Designing a minibinder against a Pseudomonas DUF3077 domain-containing protein

The binder covers a long helical surface of the target, a DUF3077 domain-containing protein from Pseudomonas. Leucines, isoleucines and methionines make up much of this surface, with polar and charged residues among them. The 94-residue minibinder lies against it mainly through its third and fourth helices.

Target sequence: MVASENISEMTMKKLVPDPPVTDLTYQAAKSQATQVMDILSNTILQYLDAEAPDLRSTLLENMSTQTALLHALLAHIKAQEAQA

Starting binder sequence: SVAAQFAEAIRRFRERHGQAGEVFDEETEEFIERAQELAEALLEAEDEEDLEEIKEELQELLEDMKEAFVRSGNVAIIELYLLLHEYFARRLPD

Modelled complex:
Amino acid sequence: MVASENISEMTMKKLVPDPPVTDLTYQAAKSQATQVMDILSNTILQYLDAEAPDLRSTLLENMSTQTALLHALLAHIKAQEAQA
Amino acid sequence: SVAAQFAEAIRRFRERHGQAGEVFDEETEEFIERAQELAEALLEAEDEEDLEEIKEELQELLEDMKEAFVRSGNVAIIELYLLLHEYFARRLPD
Repeated sequence: MVASENISEMTMKKLVPDPPVTDLTYQAAKSQATQVMDILSNTILQYLDAEAPDLRSTLLENMSTQTALLHALLAHIKAQEAQA
Repeated sequence: SVAAQFAEAIRRFRERHGQAGEVFDEETEEFIERAQELAEALLEAEDEEDLEEIKEELQELLEDMKEAFVRSGNVAIIELYLLLHEYFARRLPD
């Protein structure tokens, strides 16, 4: 079963849902965590500069989505390390 | 206060790792110290110049942490990264 993620609005056009984090290999999970960290740093820096309330709200929502994903990646990586 | 909440979150983070027999490496300890300094600076910030300096230091810290994770894969860096985002997203509403 493939779980929907909060990030999936960008993927609706693909017609194929992204795989859940728990399907990722250890190296893929670490690579994706790096990508999410990039997104988060750029998003919070934009948030700190944003003045328009609508933009600030959108950036907070994006940060919430990305932190939830990073939490899931963290849990998965830690579980894989415990099994190694 | 939010700064006190962040300091408590860091203390519990250290305690969790210590009880699991995990010791932060020197690089992670340095990131924790920089994060705490930023939290204190945010609490004391009075004007836009202070906030701009905090943004610049935050940007540097986040980039350094990402690069360290790429090199080491140390998950403690991810944990601290999440704490930083939660703290700053809630405290910098303007």

Every structure and effect described here comes from computational prediction, and none is measured. All edits are to the binder, and each design is compared with the running best, initially the starting sequence.

Design 1. Per the model, Q59R+L92A probably leaves recognition of the target intact. On helix 3, arginine packs against target L45 as glutamine did. Near the end of helix 4, alanine gives up target L48 and a backbone hydrogen bond to target R56, touching Y47 instead. Binder P93 also loses its bond to R56, but binder F88 reaches L48 and binder Y81 gains a hydrogen bond to target S41, which may compensate. Neither edit is kept.

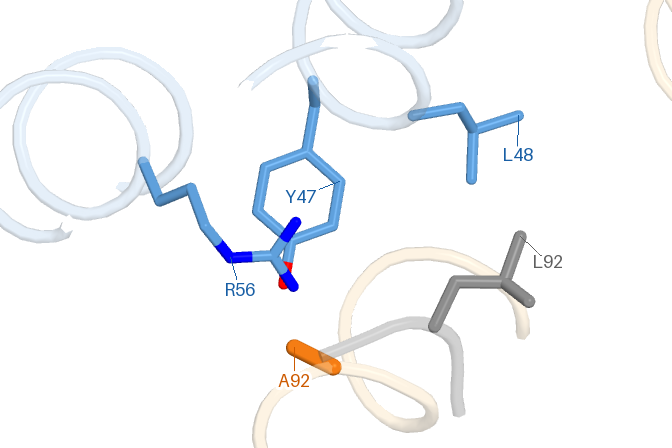
L92A beside target Y47, L48 and R56, with the old side chain gray, the new one orange and target residues blue. Dashes in these pictures mark polar contacts in a single prediction; only those that persist from model to model count as bonds in the text.

Design 2. It seems that K55V+L92A, when placed in the running best, is inconsequential for predicted binding. Valine on helix 3 still rests on target L48, but loses lysine's hydrogen bond to that backbone and its salt bridge with target D49. A92 only grazes target R56. Binder E52 no longer sits near the similarly charged D49, perhaps offsetting these losses. The starting design stays.

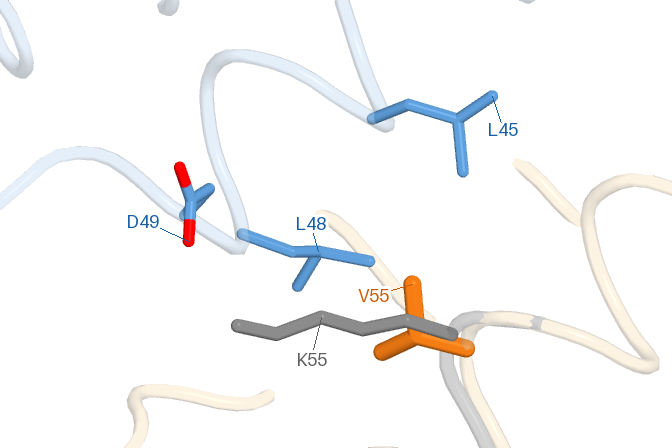
K55V with target L45, L48 and D49.

Design 3. For E63Q+L82V, the predicted binding outlook is strongly negative. The model cannot place this binder reliably, so there are no new contacts to read. Neutralizing binder E63 should ease repulsion from target D38. Binder L82, however, packs from helix 4 against target T67, L70 and H71, and the shorter valine may leave a gap there.

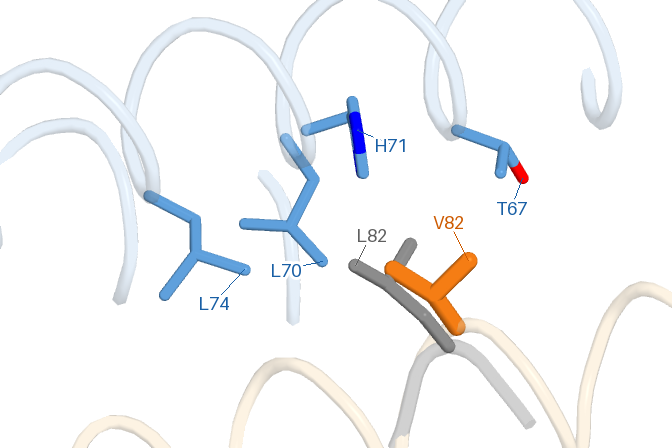
L82V with target T67, L70, H71 and L74.

Design 4. The V70S+L82M variant may well bind far less tightly than the running best, according to the prediction. Methionine retains leucine's target partners, T67, L70 and H71. Serine on helix 3 scarcely reaches target T34, which valine packed against, and binder P93 loses its hydrogen bond to target R56. Lost nonpolar cover could contribute, but these modest changes do not explain so large a drop.

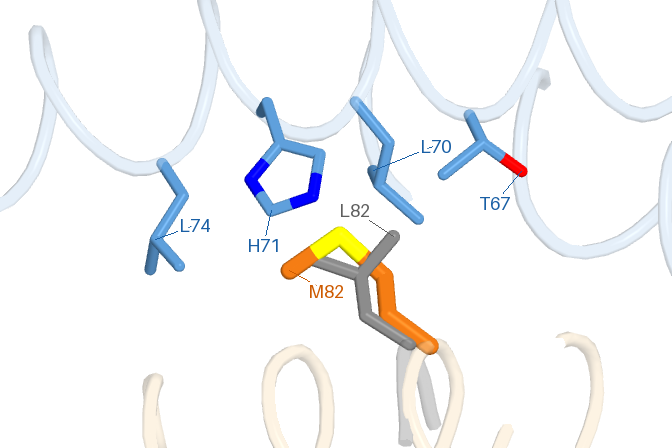
L82M with target T67, L70, H71 and L74.

Design 5. Predicted binding after K55L+I78R is far worse than that of the running best, and no dependable pose emerges. Binder I78, on helix 4, packs against target L70 and L74, an oily spot poorly suited to arginine's charge. Since design 2 tolerates losing the K55 salt bridge, arginine is the likelier cause, though it is not tested alone.

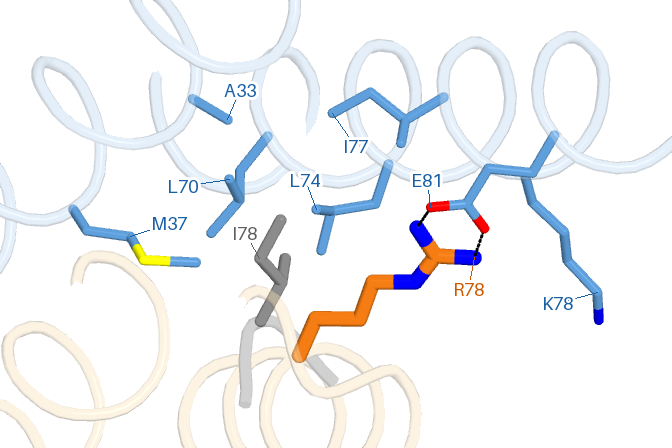
I78R with target residues including L70, L74 and I77.

Design 6. Once M65F+L82R is made, the modelled interaction is severely undermined, and the binder's placement becomes uncertain. Binder M65, on helix 3, only brushes target M37, so a rigid ring there might disturb the binder's own packing. Arginine would bring a charge into the site that L82 fills against target T67, L70 and H71. Either could be costly.

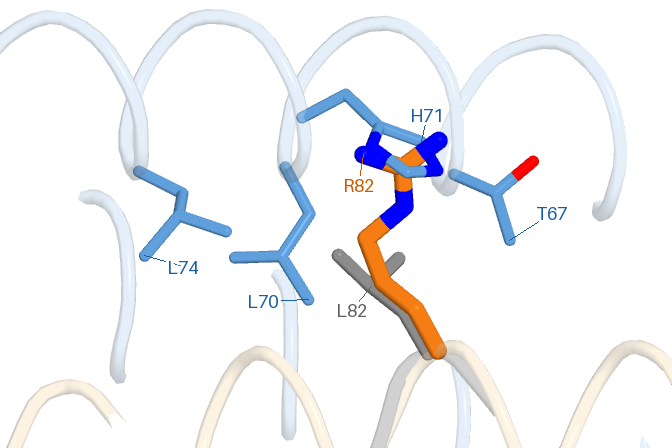
L82R, laid onto the earlier design's pose, with target T67, L70, H71 and L74.

Design 7. Per the model, Q59I+K66H probably impairs recognition severely, leaving no trustworthy pose. Binder K66, on helix 3, lays its chain along target T34 and M37 and forms a salt bridge with D38. Histidine is shorter and mostly neutral, so it may do neither job well. Isoleucine could also fit target L45 less well than the unbranched glutamine or arginine.

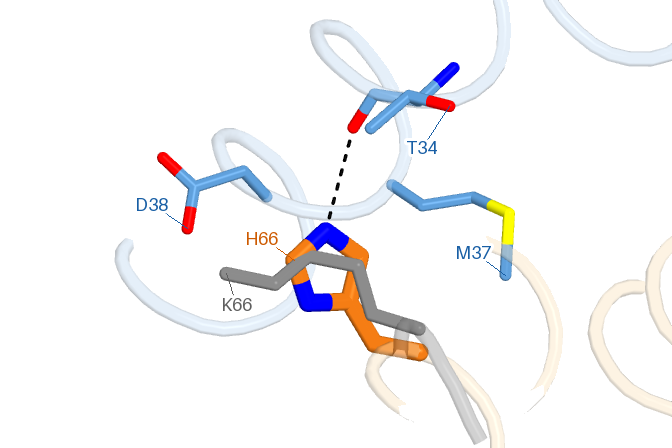
K66H with target T34, M37 and D38.

Design 8. In the running best, K55R+G73V seems highly unfavorable to predicted binding, and the complex is too uncertain to interpret. Arginine preserves the charge that faces target D49. Binder G73 sits in the loop between helices 3 and 4, just skimming target K30 and E81. Glycine allows backbone angles that valine resists, so a strained turn is a plausible explanation.

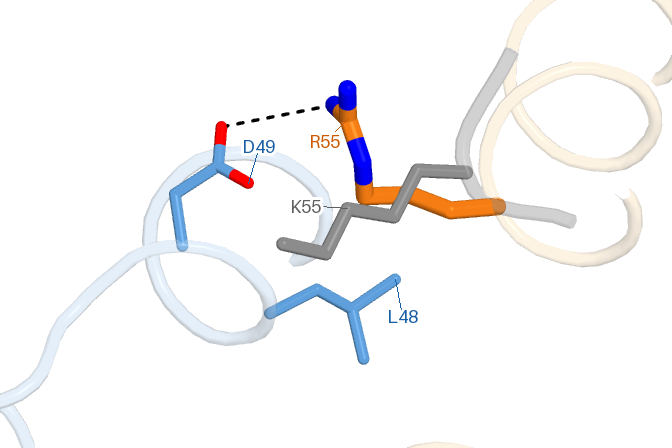
K55R with target L48 and D49.

Design 9. The computed binding outlook for L58S+Y81N is negative. Binder Y81, on helix 4, packs against target M37 and L40 and hydrogen-bonds to the M37 backbone; asparagine keeps only the M37 packing. Serine on helix 3 loses leucine's faint touch on target L48, and binder K66 comes away from M37. Thinner cover of this hydrophobic patch may explain the decline.

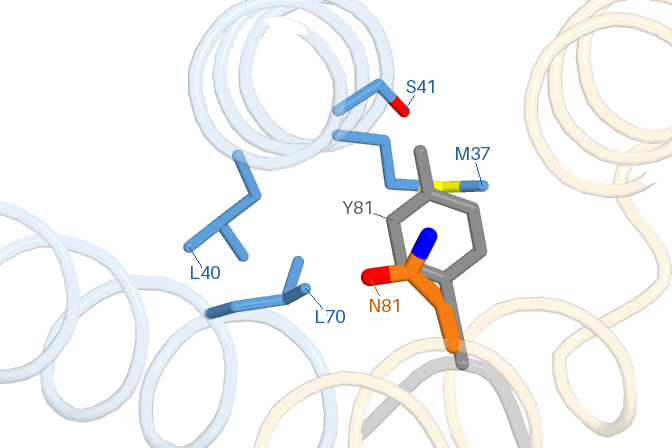
Y81N with target M37, L40, S41 and L70.

Design 10. By prediction, the L58M+K66Y variant may well bind much more weakly than the running best. It finds no reliable pose. Tyrosine cannot form lysine's salt bridge with target D38, and without that positive charge, binder E63 may repel D38 more strongly. This echoes design 7, although methionine at binder position 58, which makes little target contact, could disturb the fold.

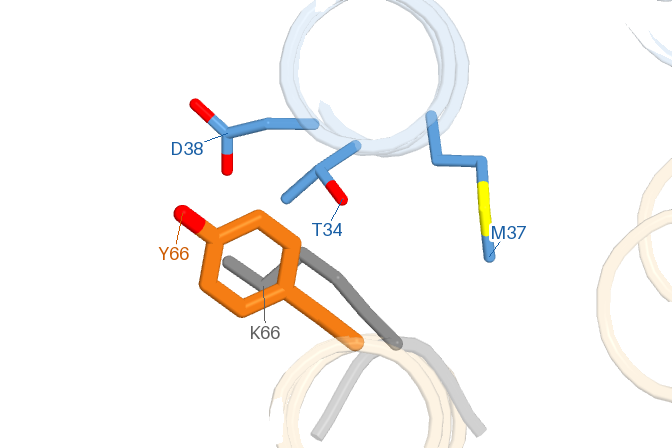
K66Y with target T34, M37 and D38.

Design 11. After I78V+L82R, modelled binding is far worse than that of the running best, again without a credible placement. These residues sit one turn apart on helix 4, and both originally pack against target L70. Shortening one and charging the other could spoil that shared patch. L82R also appears in design 6, which adds suspicion without isolating it.

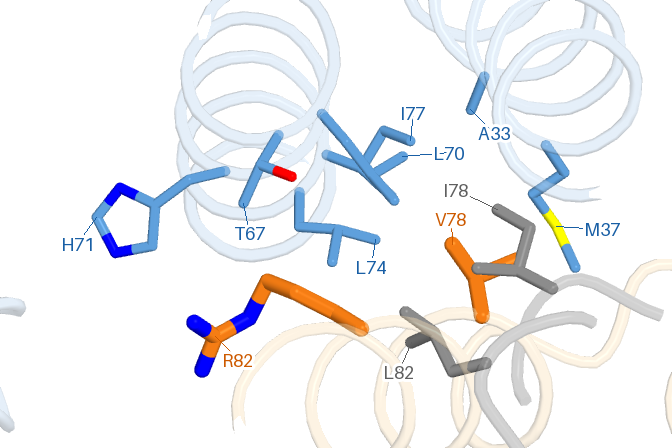
I78V+L82R with target residues including T67, L70, H71 and L74.

Design 12. With L58D+A89V in place, the predicted interaction is badly undermined, and the pose is unresolved. Binder A89, on helix 4, packs against target M63, and valine keeps that position nonpolar. Aspartate at 58 is a harsher change: it forms helices poorly and puts a charge where leucine may support the binder's core. Each of the three substitutions at 58 has accompanied a decline.

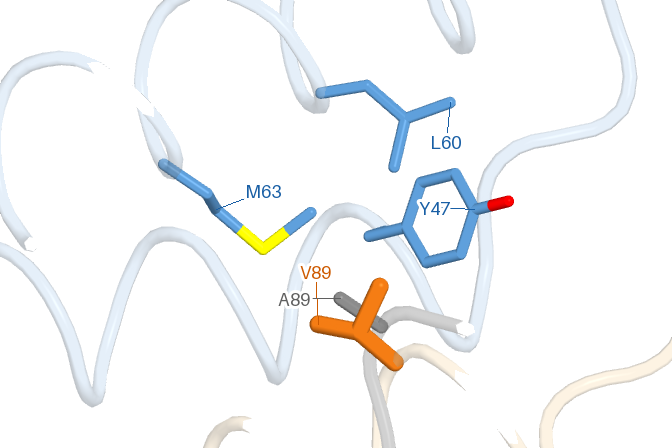
A89V with target Y47, L60 and M63.

Design 13. Per the model, M65I+F88Y probably causes a large loss of recognition. Phenylalanine on helix 4 packs against target I44, whereas the more polar tyrosine hardly meets it. Isoleucine at 65 loses the slight contact with target M37. Binder Y81 gains hydrogen bonds to target S41 and packing on L70, so the contacts do not fully account for the drop.

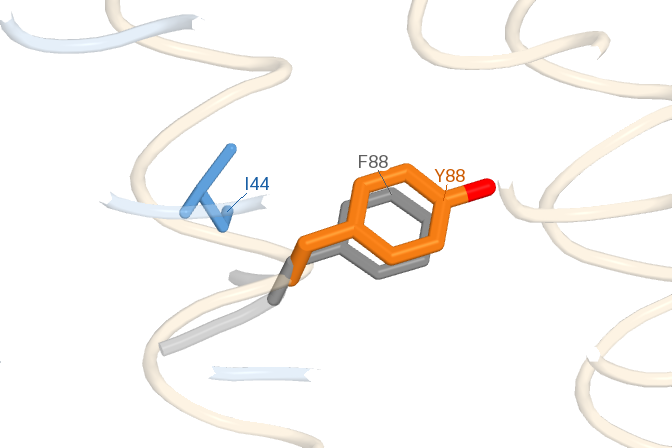
F88Y with target I44.

Design 14. It seems that Y81F+H85M is favorable to predicted binding. Both helix 4 residues give up hydrogen bonds to the target backbone, at M37 and L40 respectively. Phenylalanine keeps its packing on target M37 and L40 and adds L70, while methionine covers L40 and I44 as histidine did. Binder A89 drifts from target M63. Nonpolar side chains may suit this greasy stretch better, since buried polar groups must shed water. The pair becomes the running best.

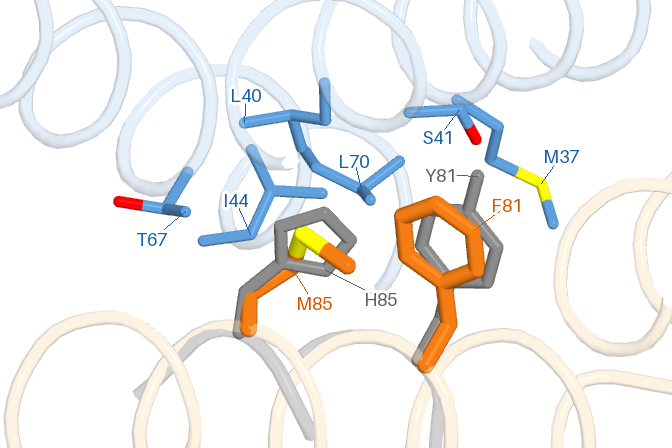
Y81F+H85M with target M37, L40, S41, I44, T67 and L70.

Design 15. For F88L+A89I, the modelled binding outlook is positive. Leucine maintains the packing on target I44, and isoleucine reaches target M63, which alanine now only grazes. Binder L92 gains target I44, binder P93 gains target L60, and binder E86 hydrogen-bonds to target H71. Binder V75 loses target K78, while binder E52 leaves target D49. The end of helix 4 may now fit more snugly. Both edits join the running best.

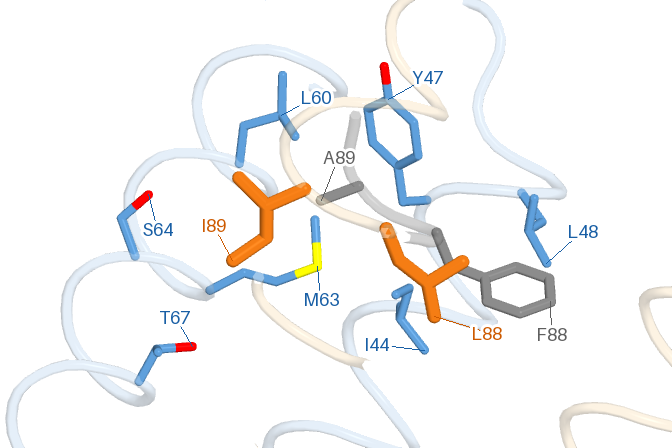
F88L+A89I with target residues including I44, L60 and M63.

Design 16. The I78F+L92V variant is expected to bind less tightly than the running best. Phenylalanine keeps target L70 and L74 and adds A33, M37, L73 and I77. Yet its neighbors lose packing: binder V75 with target L74, binder F81 with target L40, and binder L82 with target T67. Valine at 92 retains target Y47 but loses I44 and L48. The ring may wedge the helices apart, though the two edits' effects cannot be separated. Neither is kept.

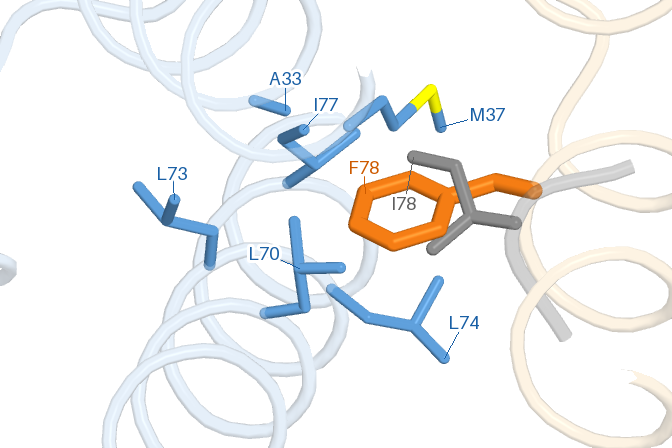
I78F with target A33, M37, L70, L73, L74 and I77.

The overall best is design 15, carrying Y81F+H85M+F88L+A89I. Its modelled interface is confident, and its predicted binding is far better than that of the starting design.

Final binder sequence: SVAAQFAEAIRRFRERHGQAGEVFDEETEEFIERAQELAEALLEAEDEEDLEEIKEELQELLEDMKEAFVRSGNVAIIELFLLLMEYLIRRLPD

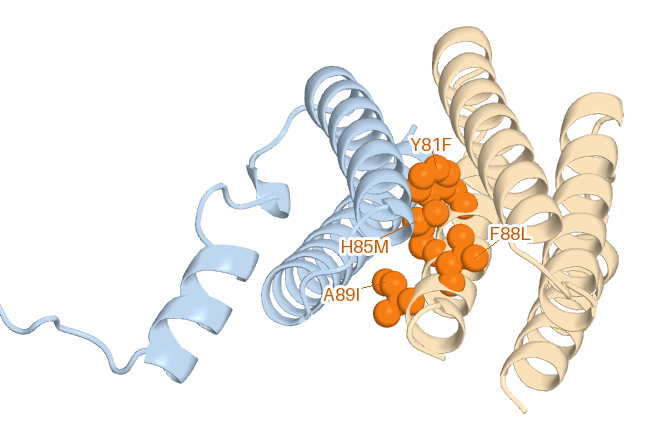
The final complex, with the target pale blue, the binder pale orange and side chains that differ from the start as orange spheres.

The predictions favor a continuous nonpolar face on binder helix 4. They favor isoleucine at 78 against target L70 and L74, phenylalanine at 81 against M37, L40 and L70, and leucine at 82 against T67, L70 and H71. Further along, methionine at 85 covers target L40 and I44, leucine at 88 meets I44, and isoleucine at 89 reaches M63. On helix 3, they favor keeping binder K66 opposite target D38 and binder V70 against target T34. Binder positions 55, 59 and 92 tolerate some substitutions.

The predictions discourage arginine at binder position 78 or 82, a small polar residue at 81, and replacing binder L58, M65 or G73, despite their sparse target contacts. Because every edit comes in a pair, these preferences remain inferences. Overall, they point to nonpolar side chains sized to fit, more than to extra bulk or hydrogen bonds.